The target is arsenate reductase from Polynucleobacter.

Target sequence: MKTYNILFLCTHNSGRSIIAEALASTQAKGKFTGYSAGSTPGDTVSPYAIEIAKEHGYDLSKLRSKSWDEYALPDAPHMDFIITVCDNAAGEECPYWPGNPAVAHWGFPDPSLVEGSEEKKRQAYKDVMVGLKKRIDILADLPDESLDSLNIKAIHSQV

Starting minibinder sequence: RLARRLAADPEADRRFRGLLHSFSVVLRATRPESPEKLRAGAEKYAEYLSARELEDFLVLADVRAAEAGGERREKIRRARGFGEYVLEVKRELQ

Predicted complex (target, then binder):
Amino acid sequence: MKTYNILFLCTHNSGRSIIAEALASTQAKGKFTGYSAGSTPGDTVSPYAIEIAKEHGYDLSKLRSKSWDEYALPDAPHMDFIITVCDNAAGEECPYWPGNPAVAHWGFPDPSLVEGSEEKKRQAYKDVMVGLKKRIDILADLPDESLDSLNIKAIHSQV
Amino acid sequence: RLARRLAADPEADRRFRGLLHSFSVVLRATRPESPEKLRAGAEKYAEYLSARELEDFLVLADVRAAEAGGERREKIRRARGFGEYVLEVKRELQ
């Protein structure tokens, strides 16, 4: 079975894109390897995103906030798909992505902005996780010949 | 001609900015004292960029460098030099 590389982008690479990396890597029966990066990466990964990754059996040693510049380097893995998960990831200085990956946008509200109890904060990240899982499950079920930008974009509007 | 058409095309401009960024990243990461890493970068981009895309980048780089000043002009000039190298490597490998 061919495994596809998906790069999930968000501004800080601390929450939404981290969850997406973990889900794509663990929830598609080996069809995907998830990666993540940010345009302006923060210093740390959100503890709520770490909890979700751990609950799904993802290797926590792989989790770090990192610049999308790493994926423009010659030794970076080749990306088949680029999926942005927040609204501001496509700034004017966006790198050229070698290999012309299929590009889509699956925007989610920023869960780090939720105020309240620890339970409310944790639930905000779980809501993002549920939404991402639905989309990743649909993507994983598509035949390989249907994995293109148009079909990947359409998943967001279907759910 | 070609320079005017490319300068007025929003898609060509977006591609130019993306390549300017990626080439600048490669140049920064390889530093002047690693010709092997610079060559590896050029080979990777030569695999995925057509000669036409590289030529368009070089044309737009000349236009945008002429419009820019200071640090941005120097960034564009360095990235243009790398783009020329990518094109050279691409022709070498064919």
């Amino acid at each position: 079975m061919k495994t596809y590389n998906i790069l999930f982008l968000c501004t800080h690479n601390s929450g939404r894109s981290i969850i997406a990396e973990a889900l794509a890597s663990t929830q598609a029966k080996g069809k995907f390897t998830g990666y993540s990066a940010g345009s302006t990466p923060g210093d740390t990964v959100s503890p709520y995103a770490i909890e979700i990754a751990k609950e799904h059996g993802y290797d926590l040693s792989k989790l770090r906030s990192k610049s999308w510049d790493e994926y423009a380097l010659p030794d970076a893995p080749h990306m088949d798909f680029i999926i942005t998960v927040c609204d501001n990831a496509a700034g004017e200085e966006c790198p050229y992505w070698p290999g012309n990956p299929a590009v889509a946008h699956w925007g989610f509200p920023d869960p780090s902005l939720v105020e309240g109890s620890e339970e409310k904060k944790r639930q905000a990240y779980k809501d993002v996780m549920v939404g991402l899982k639905k989309r990743i499950d649909i993507l994983a079920d598509l035949p390989d010949e249907s994995l293109d930008s148009l079909n990947i974009k359409a998943i967001h509007s279907q759910v | 001609r070609l320079a005017r058409r490319l300068a007025a095309d929003p898609e060509a401009d977006r591609r130019f900015r993306g390549l300017l960024h990626s080439f600048s990243v490669v140049l920064r990461a390889t530093r002047p004292e690693s010709p092997e890493k610079l060559r590896a970068g050029a080979e990777k981009y030569a695999e995925y960029l057509s000669a036409r895309e590289l030529e368009d980048f070089l044309v737009l780089a000349d236009v945008r460098a002429a419009e820019a000043g200071g640090e941005r002009r120097e960034k564009i000039r360095r990235a243009r030099g790398f783009g020329e190298y990518v094109l050279e490597v691409k022709r070498e490998l064919q």

Nothing here rests on a binding measurement: structures and outcomes alike are computed.

## Serine 22

The binder's S22, in helix 2, hydrogen bonds to the backbone of the target's Y96. Does S22N leave the predicted affinity intact? No, it actually increases. Asparagine keeps the bond and also rests against the target's A72 and Y96, probably filling space that serine leaves empty. Elsewhere, the binder's A40 reaches the target's P74, while its V25 loses the target's L73. This variant becomes the running best.

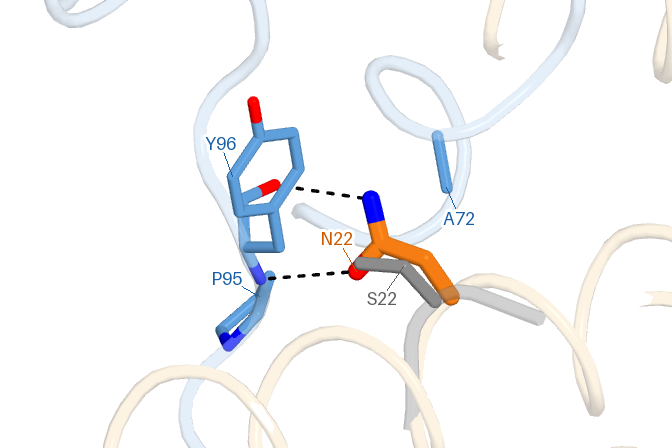
S22N beside the target's A72, P95 and Y96, with the old side chain gray, the new one orange and target residues blue. Here and below, any dashes link polar atoms that lie close in one sampled model; some don't hold up in repeat predictions, and the text doesn't count them.

## Asparagine 22

Is predicted binding enhanced by N22M, which removes the amide bonded to the target's Y96 backbone? No, it is diminished. Methionine touches the target's W68, A72, W97 and P98, but the pose shifts, and both binder positions 18 and 22 lose their hydrogen bonds to Y96. The new nonpolar contacts apparently cannot repay that loss, so N22 stays.

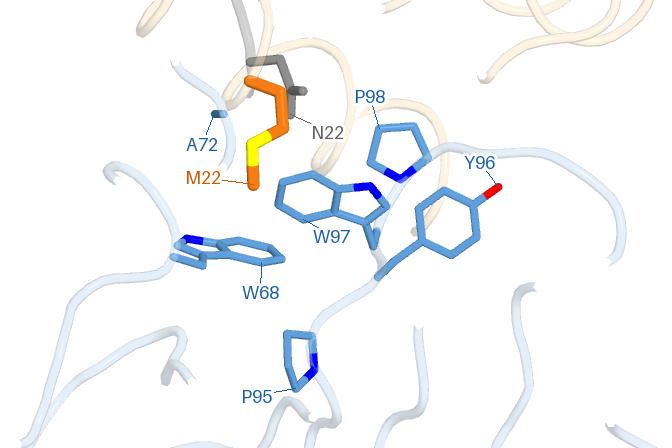
N22M with the target's W68, A72 and P95 through P98.

## Leucine 19

The binder's L19 lies against the target's Y96. Is the interaction likely to be reinforced by L19Y? No, it is likely left as is. Tyrosine meets the same residue and finds no new partner, which suggests room for a ring but no reward for one. L19 is retained.

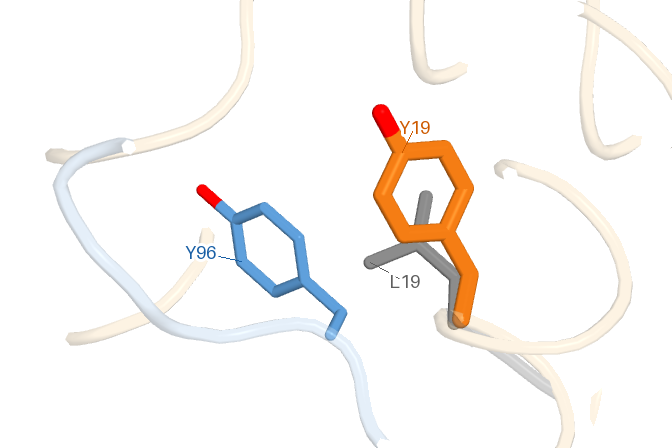
L19Y next to the target's Y96.

## Lysine 44

In helix 3, the binder's K44 touches the target's P74 and hydrogen bonds to the backbone of L73, P74 and A76. Which direction does predicted binding move with K44H? Upward. Histidine keeps only the P74 contact, so the contacts alone do not explain the gain. Perhaps a compact ring costs less to hold against proline than a flexible, charged lysine. K44H joins S22N in the running best.

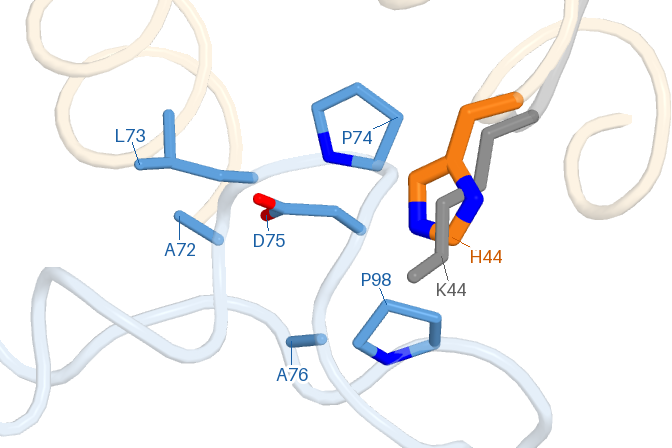
K44H near the target's A72 through A76 and P98.

## Phenylalanine 16

The binder's F16 has no lasting contact with the target. Does F16N leave the predicted affinity intact? Yes, it is essentially intact. Asparagine also stays clear of the target, which probably explains the indifference, although the binder's R15 now reaches the target's Y96. The running best is unchanged.

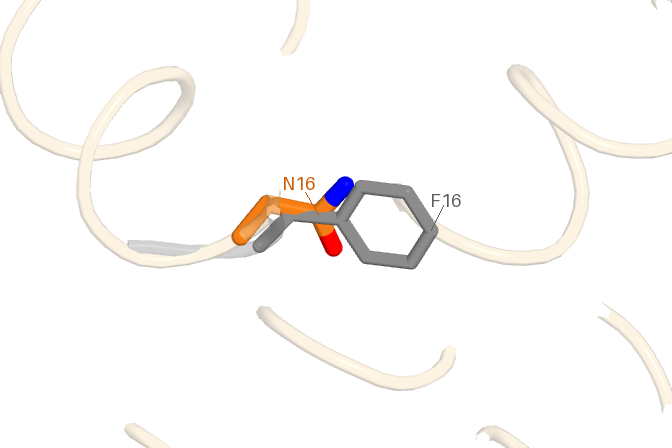
F16N, with no target residue close enough to be drawn.

## Arginine 17

In the running best, the binder's R17 hydrogen bonds to the backbone of the target's E92. Is predicted binding enhanced by R17Y? No, it is greatly diminished. Tyrosine makes no stable contact with the target. The bond to E92 is gone, but a single replacement cannot tell us whether that is the cause. R17 stays.

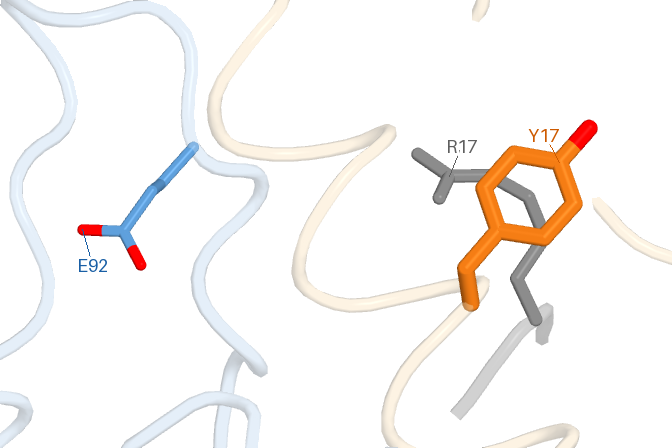
R17Y beside the target's E92.

## Histidine 21

The binder's H21 hydrogen bonds to the target's D69 and leans on P95. Is the interaction likely to be reinforced by H21M? No, it is likely to be severely undermined, and the complex can no longer be modelled with confidence. Histidine offers a flat ring to the proline and a polar nitrogen to the carboxylate. Methionine has neither, a plausible reason for the loss, and H21 is kept.

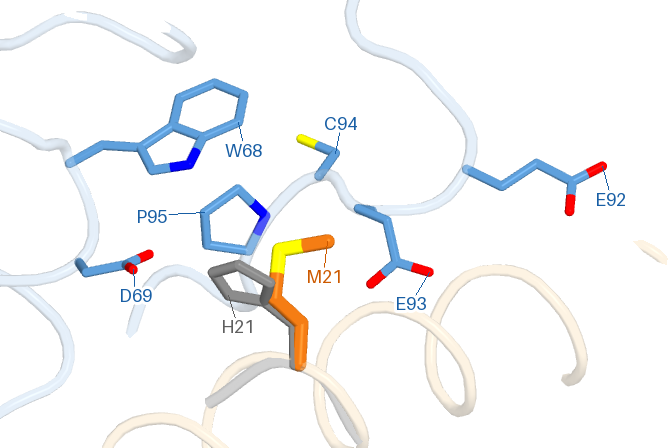
H21M laid onto the earlier design's pose, near the target's W68, D69 and E92 through P95.

## Arginine 17 and valine

Which direction does predicted binding move with R17V, which also gives up the bond to the target's E92? Nowhere; it stays about flat. Valine settles against the target's E93 instead. So the bond is dispensable, and this new contact may make up for it. The running best keeps R17.

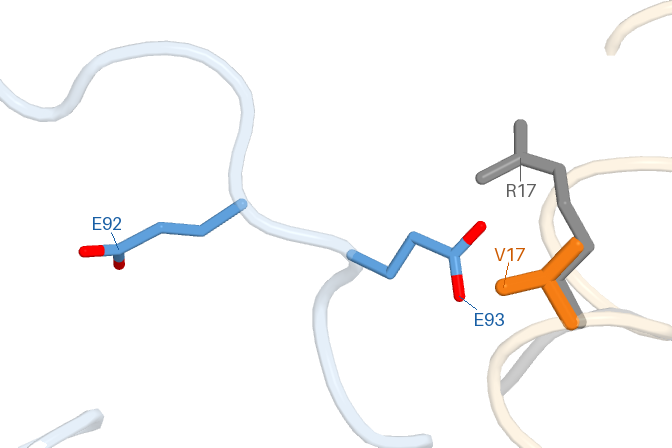
R17V with the target's E92 and E93.

## Positions 19, 29 and 44

The binder's L19, A29 and H44 touch the target's Y96, L73 and P74, respectively. Do L19F, A29Q and H44F together leave the predicted affinity intact? No, it drops steeply. Q29 and F44 keep the old partners, but F19 moves to the target's P98 and the pose shifts. The binder's R17 gains a salt bridge to the target's E93, while its G18 and N22 lose their hydrogen bonds to Y96. Losing those anchors may be the cost, though no single replacement can be blamed. None is kept.

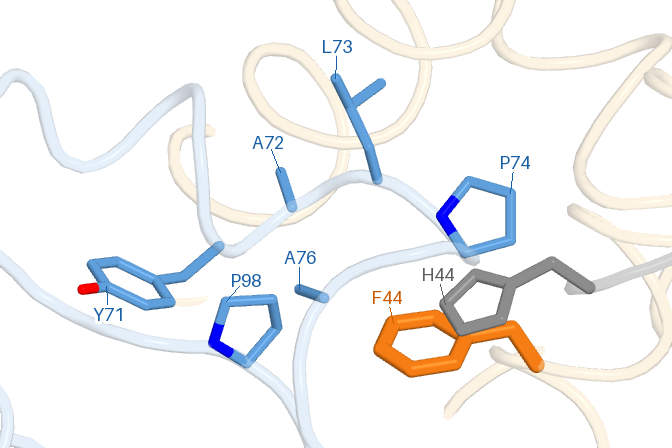
H44F among the target's Y71 through P74, A76 and P98.

## Positions 17, 25 and 29

The binder's R17 bonds to the target's E92, its V25 sits against D69 and A72, and its A29 meets L73. Is predicted binding enhanced by the variant with R17Q, V25T and A29N? No, it is sharply diminished, and no reliable pose emerges. Polar groups may be unwelcome against the target's nonpolar A72 and L73, but the effect of R17Q cannot be separated out. The running best stands.

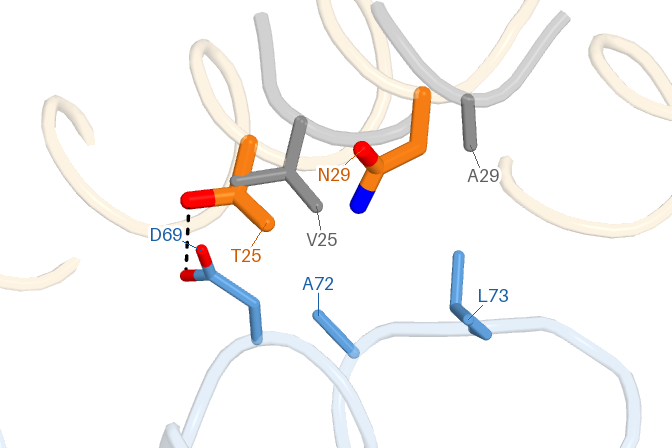
V25T and A29N facing the target's D69, A72 and L73.

## Glycine 18

The binder's G18 forms a backbone-to-backbone hydrogen bond with the target's Y96. Is the interaction likely to be reinforced by G18M? No, it is likely to be badly undermined, with the binder's placement left uncertain. Glycine lets two main chains approach closely, and a methionine side chain probably wedges them apart. G18 remains.

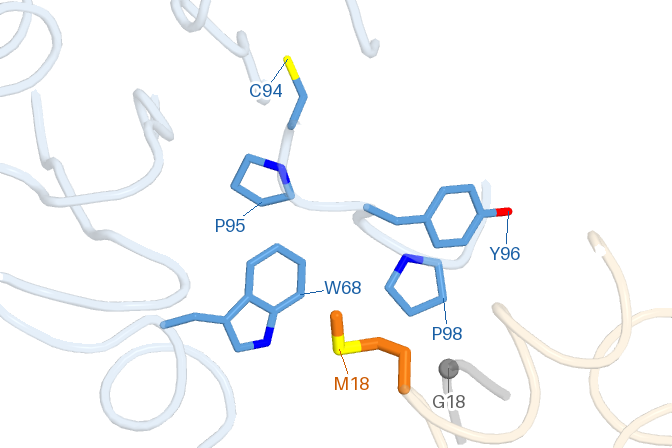
G18M near the target's W68, C94, P95, Y96 and P98.

## Tyrosine 45

The binder's Y45 hydrogen bonds to the backbone of the target's A72 and presses against Y96. Which direction does predicted binding move with Y45F? Far downward, with no trustworthy model of the complex. Only a hydroxyl has been removed, which points to its bond with A72 as an important anchor. Y45 stays.

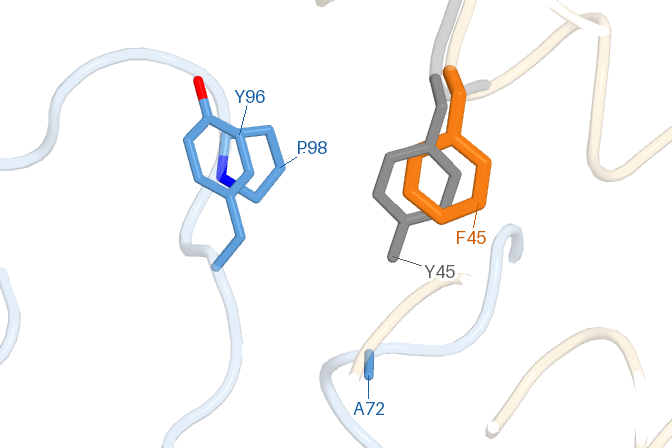
Y45F with the target's A72, Y96 and P98.

## Positions 17, 19 and 25

The binder's R17 bonds to the target's E92, its L19 touches Y96, and its V25 covers D69 and A72. Do R17L, L19T and V25A leave the predicted affinity intact? No, it falls a long way. L17 has no steady partner, T19 only grazes Y96, and A25 retains just D69. The binder's N22, Y45 and L49 also stop nestling against Y96. Looser packing may contribute, but this variant isolates no cause and is set aside.

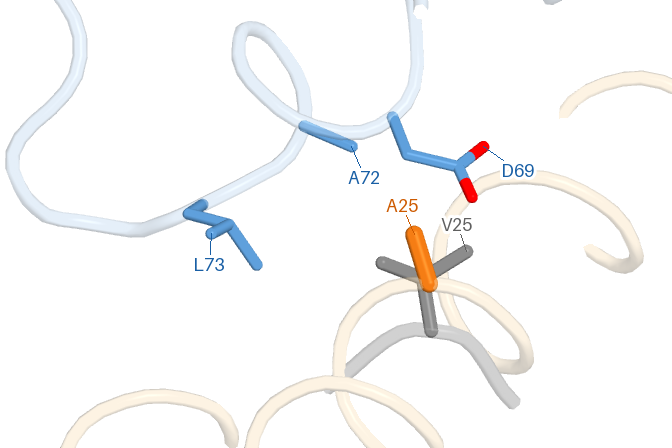
V25A opposite the target's D69, A72 and L73.

## Alanine 40

The binder's A40, in helix 3, just brushes the target's P74. Is predicted binding enhanced by A40I? No, it is much diminished, and the pose becomes too uncertain to supply an explanation. Isoleucine branches close to the backbone and may fit awkwardly here. The running best keeps A40.

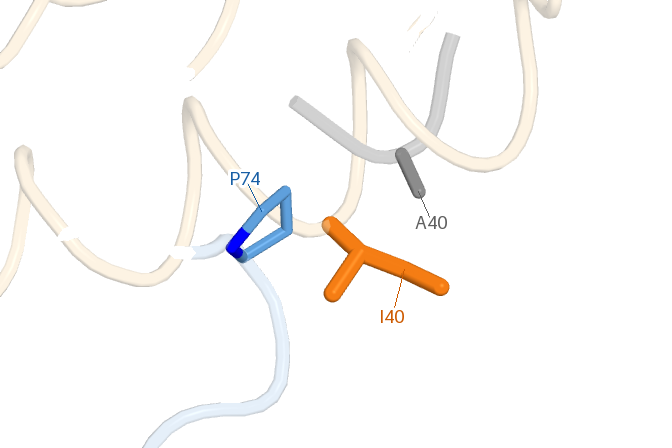
A40I beside the target's P74.

## Arginine 17 and leucine

Is the interaction likely to be reinforced by R17L alone, again removing the bond to the target's E92? No, it is likely to be heavily undermined, and no dependable pose is found. This replacement could by itself account for the decline of the triple variant containing it. Why valine is tolerated when leucine and tyrosine are not is unexplained, though larger uncharged side chains may fit poorly. R17 is retained.

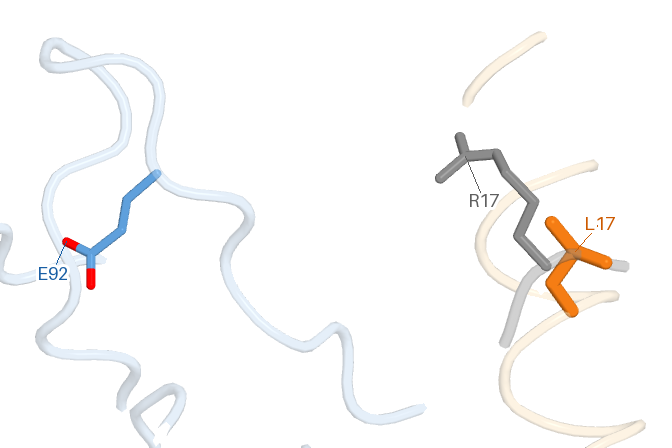
R17L near the target's E92.

## Positions 19, 21 and 45

The binder's L19 touches the target's Y96, its H21 engages D69 and P95, and its Y45 engages A72 and Y96. Which direction does predicted binding move with L19T, H21R and Y45I? Steeply downward, with no convincing placement of the binder. Positions 21 and 45 have each proved sensitive alone, so either could be responsible, and L19T may contribute. All three are dropped.

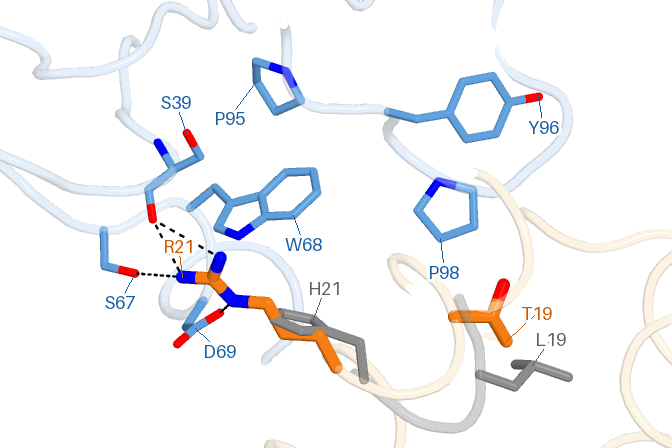
H21R and L19T with nearby target residues, including W68, D69, P95, Y96 and P98.

## Positions 16, 30 and 40

The binder's F16 and T30 have no steady target partners, and its A40 skims the target's P74. Do F16N, T30A and A40W together leave the predicted affinity intact? No, it actually increases. N16 and A30 stay off the target, while W40 spreads over its P74 and D75. The binder's R15 reaches the target's Y96, as with F16N alone, and its V25 regains L73.

A broad, flat ring may suit this loop where isoleucine does not. F16N alone changes little, but neither A40W nor T30A is tried separately, so the credit belongs to the combination. All three enter the running best.

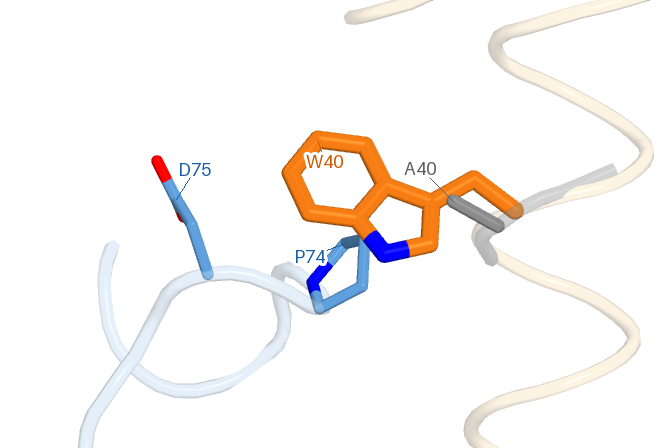
A40W with the target's P74 and D75.

## What this target wants

The best design overall carries F16N, S22N, T30A, A40W and K44H. It is predicted to bind far better than the starting design, with a confidently modelled interface.

Final sequence: RLARRLAADPEADRRNRGLLHNFSVVLRAARPESPEKLRWGAEHYAEYLSARELEDFLVLADVRAAEAGGERREKIRRARGFGEYVLEVKRELQ

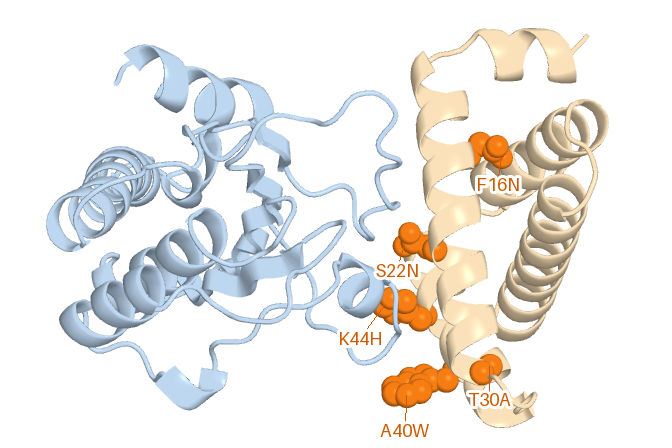
The whole final complex, with the target pale blue, the binder pale orange and side chains that differ from the start as orange spheres.

The predictions favor a binder gathered around the target's Y96. Glycine at binder position 18 and asparagine at 22 bond to its backbone, while the binder's R15, L19, Y45 and L49 surround it. Position 19 accepts leucine or tyrosine. Histidine is favored at 21, for the target's D69 and P95, and tyrosine at 45, with its hydroxyl for the A72 backbone.

Along the target's stretch from D69 to D75, the best model uses the binder's R28 for a salt bridge to D69, small nonpolar V25 and A29 against L73, and the rings of H44 and W40 against P74. The binder's Y48 covers the target's H78, P98 and G99. Of these, only H44 is shown to help through a single replacement.

The predictions argue against methionine at binder positions 18, 21 or 22, phenylalanine at 45, isoleucine at 40, and leucine or tyrosine at 17, where arginine or valine serves. Above all, they disfavor changes that shift the pose and give up the hydrogen bonds to the target's Y96, even when new contacts appear in exchange.